# Designing a minibinder against a bacterial mobilization protein

The target surface covered in this study, part of a bacterial mobilization protein, was formed mainly by two helices and the loop between them. A strip of hydrophobic side chains ran along it, bordered by polar and charged ones. The binder, 69 residues long, laid two helices of its own against this strip.

Target sequence: MRRRAVRIQVWVNNDENARLQASAKKSGLSQEGYIRSLINGYVPKAMPPPDYFALMRELHAIGNNLNQLAAKAHATGHLDRTAFQQEADHLRRAVQQIQQAVTAPEPRTEPQGNPNVHPP

Starting binder sequence: MKSLRLIQLENLLESVKYDSGTQRAIYDEFKDDDDEDDKEMTKAYKELMEDSKKLIKTLKEKIKKEKEQ

The two are predicted to dock like this:
């Protein structure tokens, strides 16, 4: 594999930089990797949308654990404070993940191709 | 003609609403405990209820936008 030996430098404005950073992040690529794909005539696809089914399974598992903890507390008269706090932390993280997933932009193919690029 | 994404969002909303009810039940069950450590736990569940309410609002807005497409 030939080491890359040519450096290209270009000035971009803030909007161009923001779009490049967002597109690379959505595709799971480094900034250089995303640019290189475009030069080669390929527009990288965005990562798949969040798996809402997996998020629902996580919520159901947490809810089941909480119901078991509550039932145990009623049956024994003893509140397992540490277990309830651990599930609260888990639930907080799950709610934050869902909030992020539902506020994320929907993936879309961006028109980034250059029709004059001739791949080898 | 309900898309799979809309079905998933509606089911997720119902799951969040159900878990919010569980958070409320835990808070109501143990809010009268005088132990300071139990107060910290019940405060955590009160805060979760508030966060879940915000998420429910966000989910309802996203579902509305999905139906309008």

All structures and binding effects described here were computed, and however reasonable they seem, none was measured. Each mutant was made from the best binder so far, called the template, and compared with it.

## The first helix of the binder

The Q8D+D19V mutant was predicted to be tolerated, and the template stayed as it was. Binder Asp8 lay against the target's Tyr52, as the glutamine had. Val19 kept the aspartate's contact with target Leu59 and also reached Leu91. Valine suits such leucine neighbours, but the two mutations together brought no net gain.

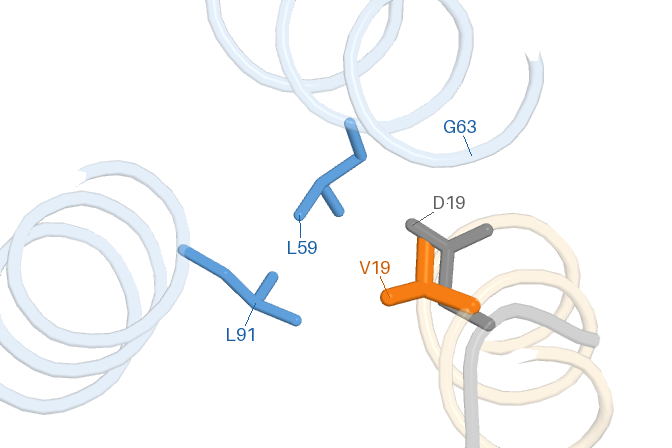
D19V beside target Leu59, Gly63 and Leu91, with the old side chain in gray, the new one in orange and target residues in blue. Only one of the repeated predictions is pictured each time, with dashes for its possible hydrogen bonds; a bond that most other predictions lack is treated as absent in the text.

S15Q left predicted binding essentially unchanged and was not retained. Binder Ser15 had touched the target's Leu59 and formed a hydrogen bond with His60. The longer glutamine met both residues without that bond, and binder Glu29 lost contact with target His74. Neither lost interaction seemed essential in this template.

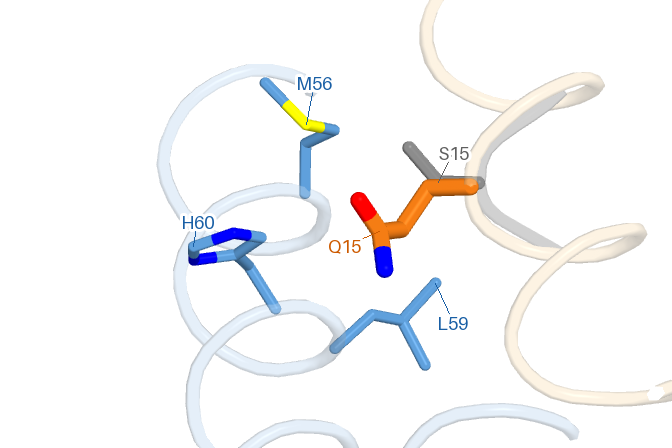
S15Q with target Met56, Leu59 and His60.

I26Y gave a better predicted binder and became the template. The isoleucine had rested on the target's Leu66 and Phe84, whereas the tyrosine lay against Asn67 and Ala70, and the whole binder shifted. Binder Asp19 gained a hydrogen bond to target His60, Phe30 reached target Ala70, and Asp37 bonded to the backbone of target Leu79. Binder Thr22, Gln23 and Glu29 gave up packing contacts. A ring with a polar tip suits a partly polar surface, although the benefit may have come from the new position as a whole.

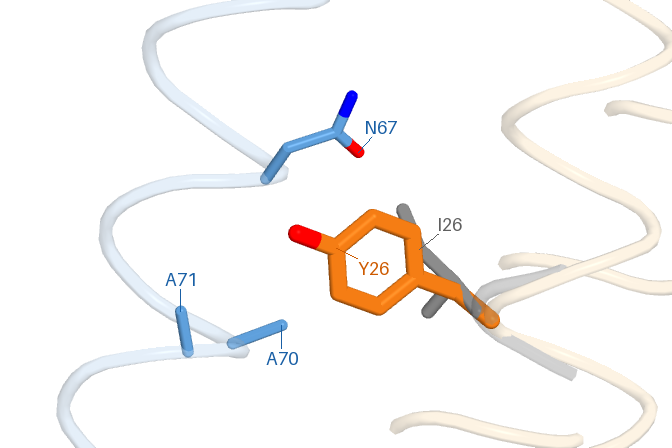
I26Y with target Asn67, Ala70 and Ala71, the old binder laid onto the new pose.

## Contacts near Arg81 and Tyr52 of the target

E36D was predicted to be tolerated, without displacing the template. Near the start of the binder's second helix, Glu36 had only grazed the target's Arg81. The shorter aspartate kept the negative charge, and its backbone formed a hydrogen bond to that arginine, to no evident advantage.

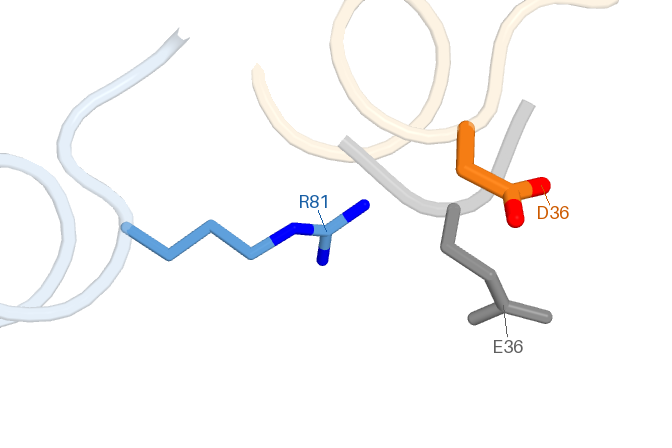
E36D beside target Arg81.

The L12V mutant was neither a better nor a poorer predicted binder, so the template kept its leucine. Valine, smaller but still hydrophobic, preserved this first-helix position's contacts with target Tyr52 and Met56. Nearby, binder Leu9 met target Val102 and binder Val16 met target Met56, perhaps making up for the lost bulk.

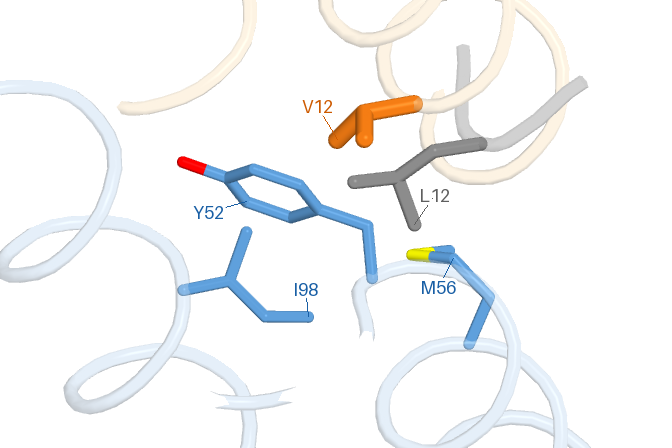
L12V among target Tyr52, Met56 and Ile98.

With E36A, the prediction was again neutral and the template unchanged. Alanine was as marginal a neighbour of the target's Arg81 as glutamate had been. Since the charge could be removed without cost, binder position 36 apparently contributed little attraction to the arginine.

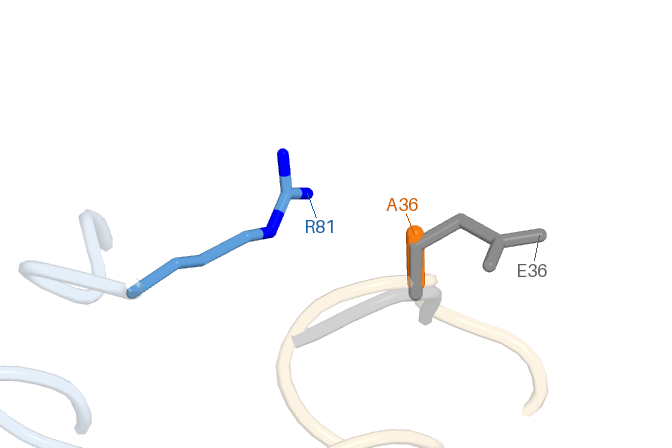
E36A beside target Arg81.

## The second helix along Arg92 to Val102 of the target

L59K was predicted to be severely damaging and was discarded. Binder Leu59 had made a hydrophobic contact with the target's Val102. The mutant could not be placed reliably on the target, so its contacts were unknown. A likely explanation was the cost of drawing lysine's charged amino group out of water and onto a nonpolar patch.

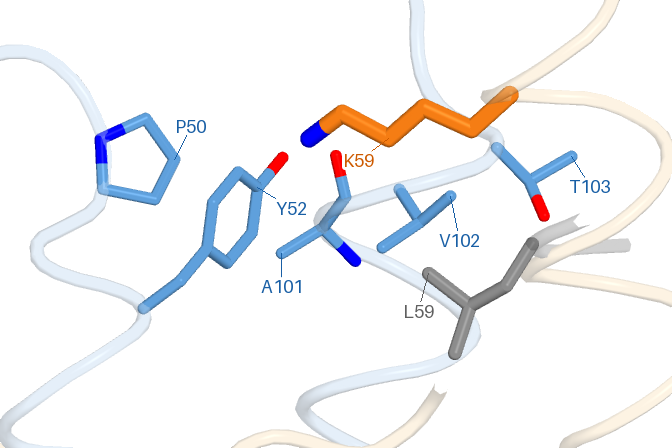
L59K laid onto the earlier design's pose, with target Pro50, Tyr52, Ala101, Val102 and Thr103.

The D51Q+L55D mutant was a far poorer predicted binder and was also set aside. In the template, binder Asp51 formed a salt bridge with target Arg92, while Leu55 lay against target Ile98 and Gln99, its backbone hydrogen-bonded to the latter. No dependable complex emerged for the mutant. Removing the ion pair and putting a carboxylate beside an isoleucine were both plausible causes, and their effects could not be separated.

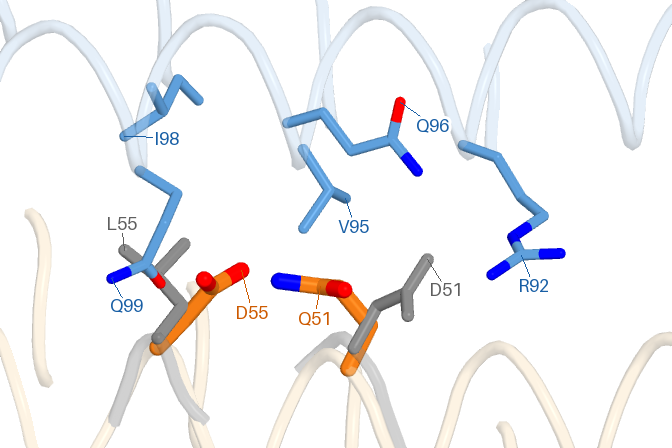
D51Q+L55D laid onto the earlier design's pose, with target Arg92, Val95, Gln96, Ile98 and Gln99.

S15T+D51Y was predicted to be damaging, and the template stood. On the first helix, Thr15 only brushed the target's Met56, against which the serine had rested. On the second, Tyr51 lay along target Arg92 and Gln96 but could not replace the aspartate's salt bridge, and binder Glu47 lost its own bridge to Arg92. The loss of charge pairing may have mattered, though the threonine could have shared the blame.

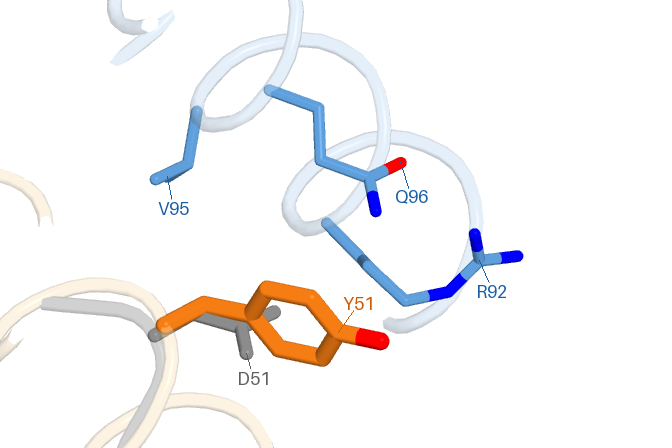
D51Y with target Arg92, Val95 and Gln96, the old binder laid onto the new pose.

## The target's loop and the middle of the strip

E36M produced a poorer predicted binder and was dropped. Instead of grazing the target's Arg81, the methionine settled against Ala73, while binder Asp37 lost both its contact with target Leu79 and its hydrogen bond to that residue's backbone. Alanine had been tolerated at position 36, so the missing charge was an unlikely cause. More probably, the long hydrophobic side chain found a new partner at its neighbour's expense.

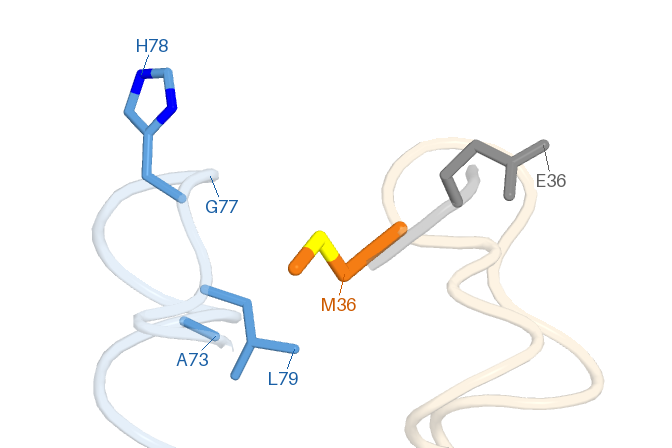
E36M with target Ala73, Gly77, His78 and Leu79, the old binder laid onto the new pose.

Q23N was predicted to be damaging and was not carried forward. Gln23, on the binder's first helix, had been just within reach of target Leu91, and the shorter asparagine made no lasting contact with the target. So faint an interaction hardly explained the result. Asparagine's lower preference for helices may have played a part.

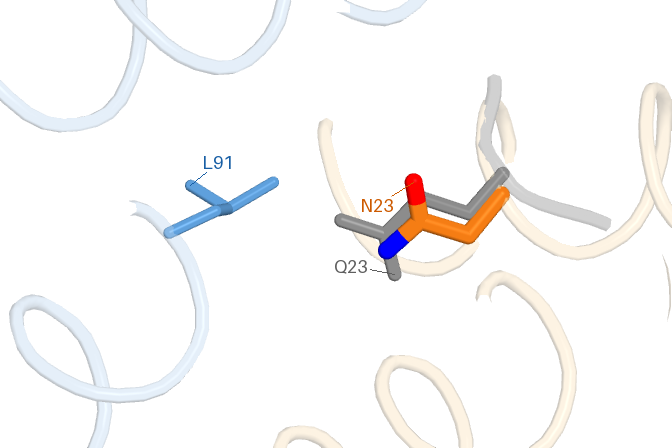
Q23N near target Leu91.

For F30Y+E40T, predicted binding held level, leaving the template in place. Binder Phe30 had sat against the target's Ala70 and His74, which the tyrosine merely skimmed. Thr40 kept the glutamate's contact with target Leu79 but not its salt bridge to Arg81, and binder Met41 parted from target Ala73. The bridge thus appeared dispensable, at least in this combination.

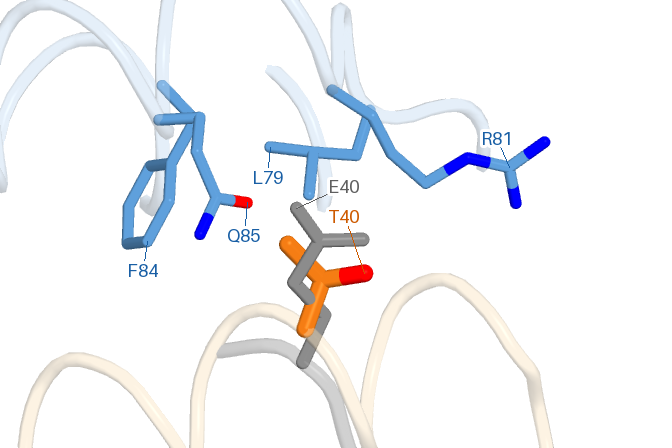
E40T with target Leu79, Arg81, Phe84 and Gln85.

L12T+M41Y was a much poorer predicted binder and was rejected. In the template, binder Leu12 touched target Tyr52 and Met56, and Met41 nestled among target Ala70, Ala73, Leu79 and Phe84. The mutant's placement was too uncertain to interpret. Threonine resembles the tolerated valine in shape but brings a hydroxyl to a hydrophobic site, while a rigid tyrosine might not fit where flexible methionine did. Either or both could have been responsible.

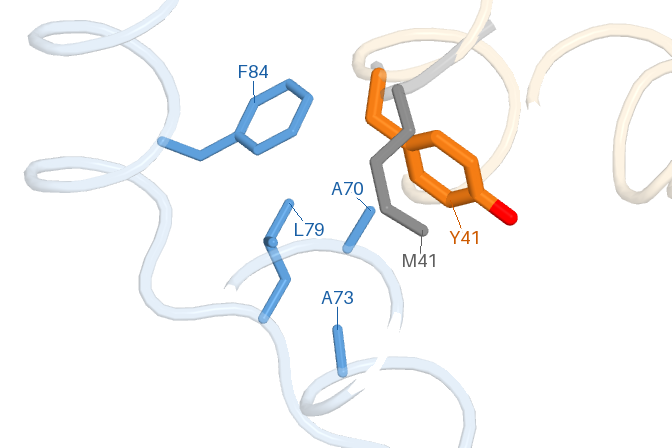
M41Y laid onto the earlier design's pose, with target Ala70, Ala73, Leu79 and Phe84.

E40F was predicted to be advantageous, and this mutant became the template. Binder Glu40 had touched the target's Leu79 and paired with Arg81. Phenylalanine gave up the salt bridge but spread across Leu79, Arg81, Phe84 and Gln85, and binder Asp19 gained contact with target Leu59. The small threonine had brought no gain when paired with F30Y, which suggested that the benefit came from covering this patch with a large nonpolar ring, beyond simply removing a charge.

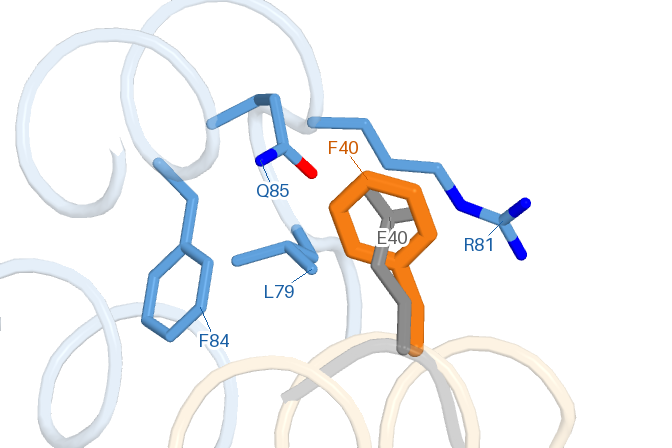
E40F with target Leu79, Arg81, Phe84 and Gln85, the old binder laid onto the new pose.

## The Val102 end of the strip and the polar border

The L12V+K62Y mutant was a better predicted binder, and both mutations passed into the template. Binder Val12 stayed against target Tyr52 and Met56 but, unlike the leucine, did not reach Ile98. Tyr62 covered target Thr103 as well as Val102, which the lysine had touched. Elsewhere, binder Arg5 bonded to the backbone of target Val102, Phe30 met target His74, and Leu48 met target Ala88, while Ser15 lost a hydrogen bond to target His60. L12V alone had been neutral in an earlier template, so the tyrosine's broad ring was the likelier source of the gain, although K62Y was never tested alone.

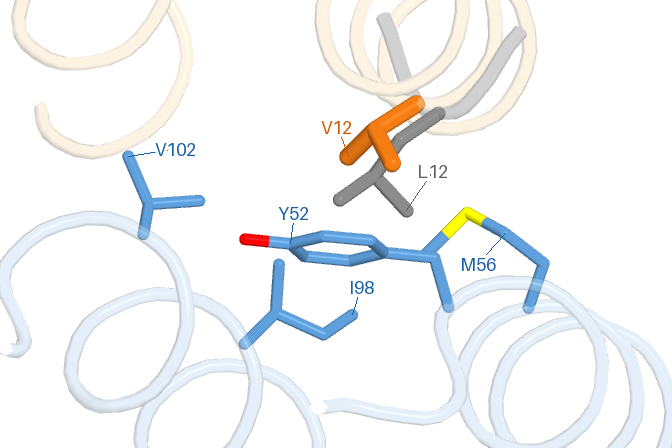
L12V with target Tyr52, Met56, Ile98 and Val102.

S15A+D19I was predicted to be strongly damaging and was not adopted. Binder Ala15 kept the serine's contact with target Met56. Ile19 remained against target Leu59 and His60 and added Leu91, but could not make the aspartate's hydrogen bond to His60. Binder Asp51 gained packing against target Arg92, while Val12 and Met41 lost their contacts with target Met56 and Ala73, respectively. Valine had been tolerated at position 19 before the binder shifted and that hydrogen bond appeared. The bond may since have become important, but S15A could also have contributed.

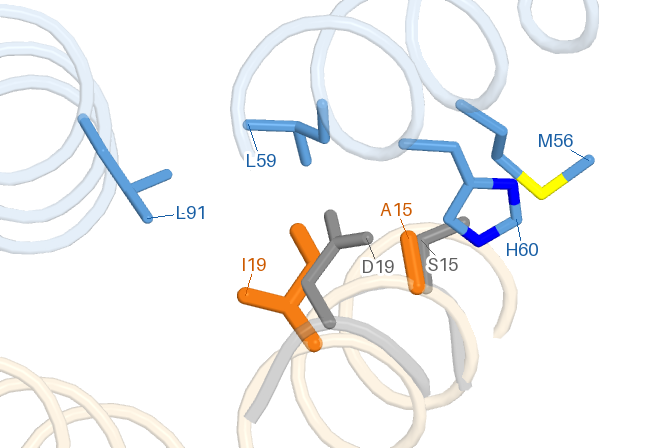
S15A+D19I with target Met56, Leu59, His60 and Leu91, the old binder laid onto the new pose.

Q23F+A44L gave a poorer predicted binder, so the template was kept. Binder Phe23 lay against target Gly63 and Leu91, where the glutamine had scarcely reached the leucine. Leu44 extended the alanine's contact with target Phe84 to Gln85 and Ala88. These added contacts did not account for the decline, though the larger side chains may have crowded the interface.

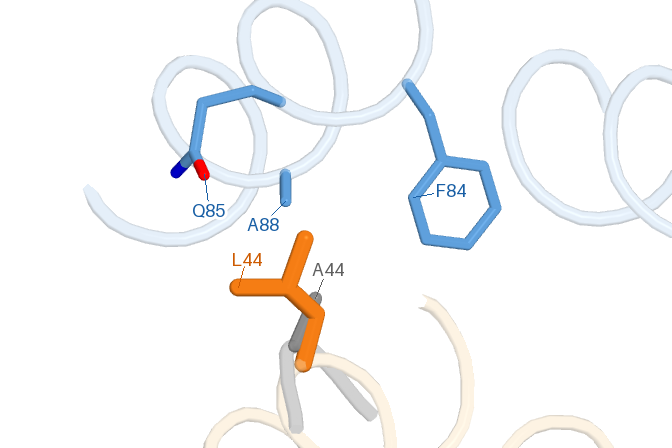
A44L with target Phe84, Gln85 and Ala88.

## What the target's surface favored

The best design carried L12V+I26Y+E40F+K62Y. It was a far better predicted binder than the starting sequence, and its interface was modelled with confidence.

Final binder sequence: MKSLRLIQLENVLESVKYDSGTQRAYYDEFKDDDDEDDKFMTKAYKELMEDSKKLIKTLKEYIKKEKEQ

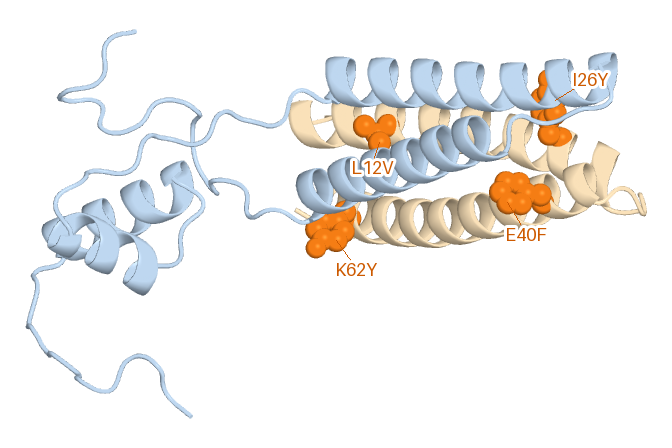
The whole final complex, with the target in pale blue, the binder in pale orange and the side chains that differ from the start as orange spheres.

The predictions favored a hydrophobic core of contacts along the strip. Binder Val12 (or leucine) lay against target Tyr52 and Met56, Met41 and Tyr45 against target Ala70 and Phe84, Leu48 against target Leu91, Leu55 against target Val95 and Ile98, and Leu59 against target Val102. Aromatic rings were favored around this core: Tyr26 over the target's Asn67 and Ala70, Phe40 over its Leu79 and Phe84, and probably Tyr62 over its Val102 and Thr103.

At the border, the predictions favored keeping polar partners, namely binder Asp19 for target His60, Asp37 for the target's Leu79 backbone and Arg81, and Glu47 and Asp51 for target Arg92, although none was mutated on its own. They argued against lysine at binder position 59, methionine at 36 and asparagine at 23. Less certainly, because the evidence came from double mutants, they disfavored polar or charged side chains at 12 and 55, tyrosine at 41, and added bulk at 23 and 44 together.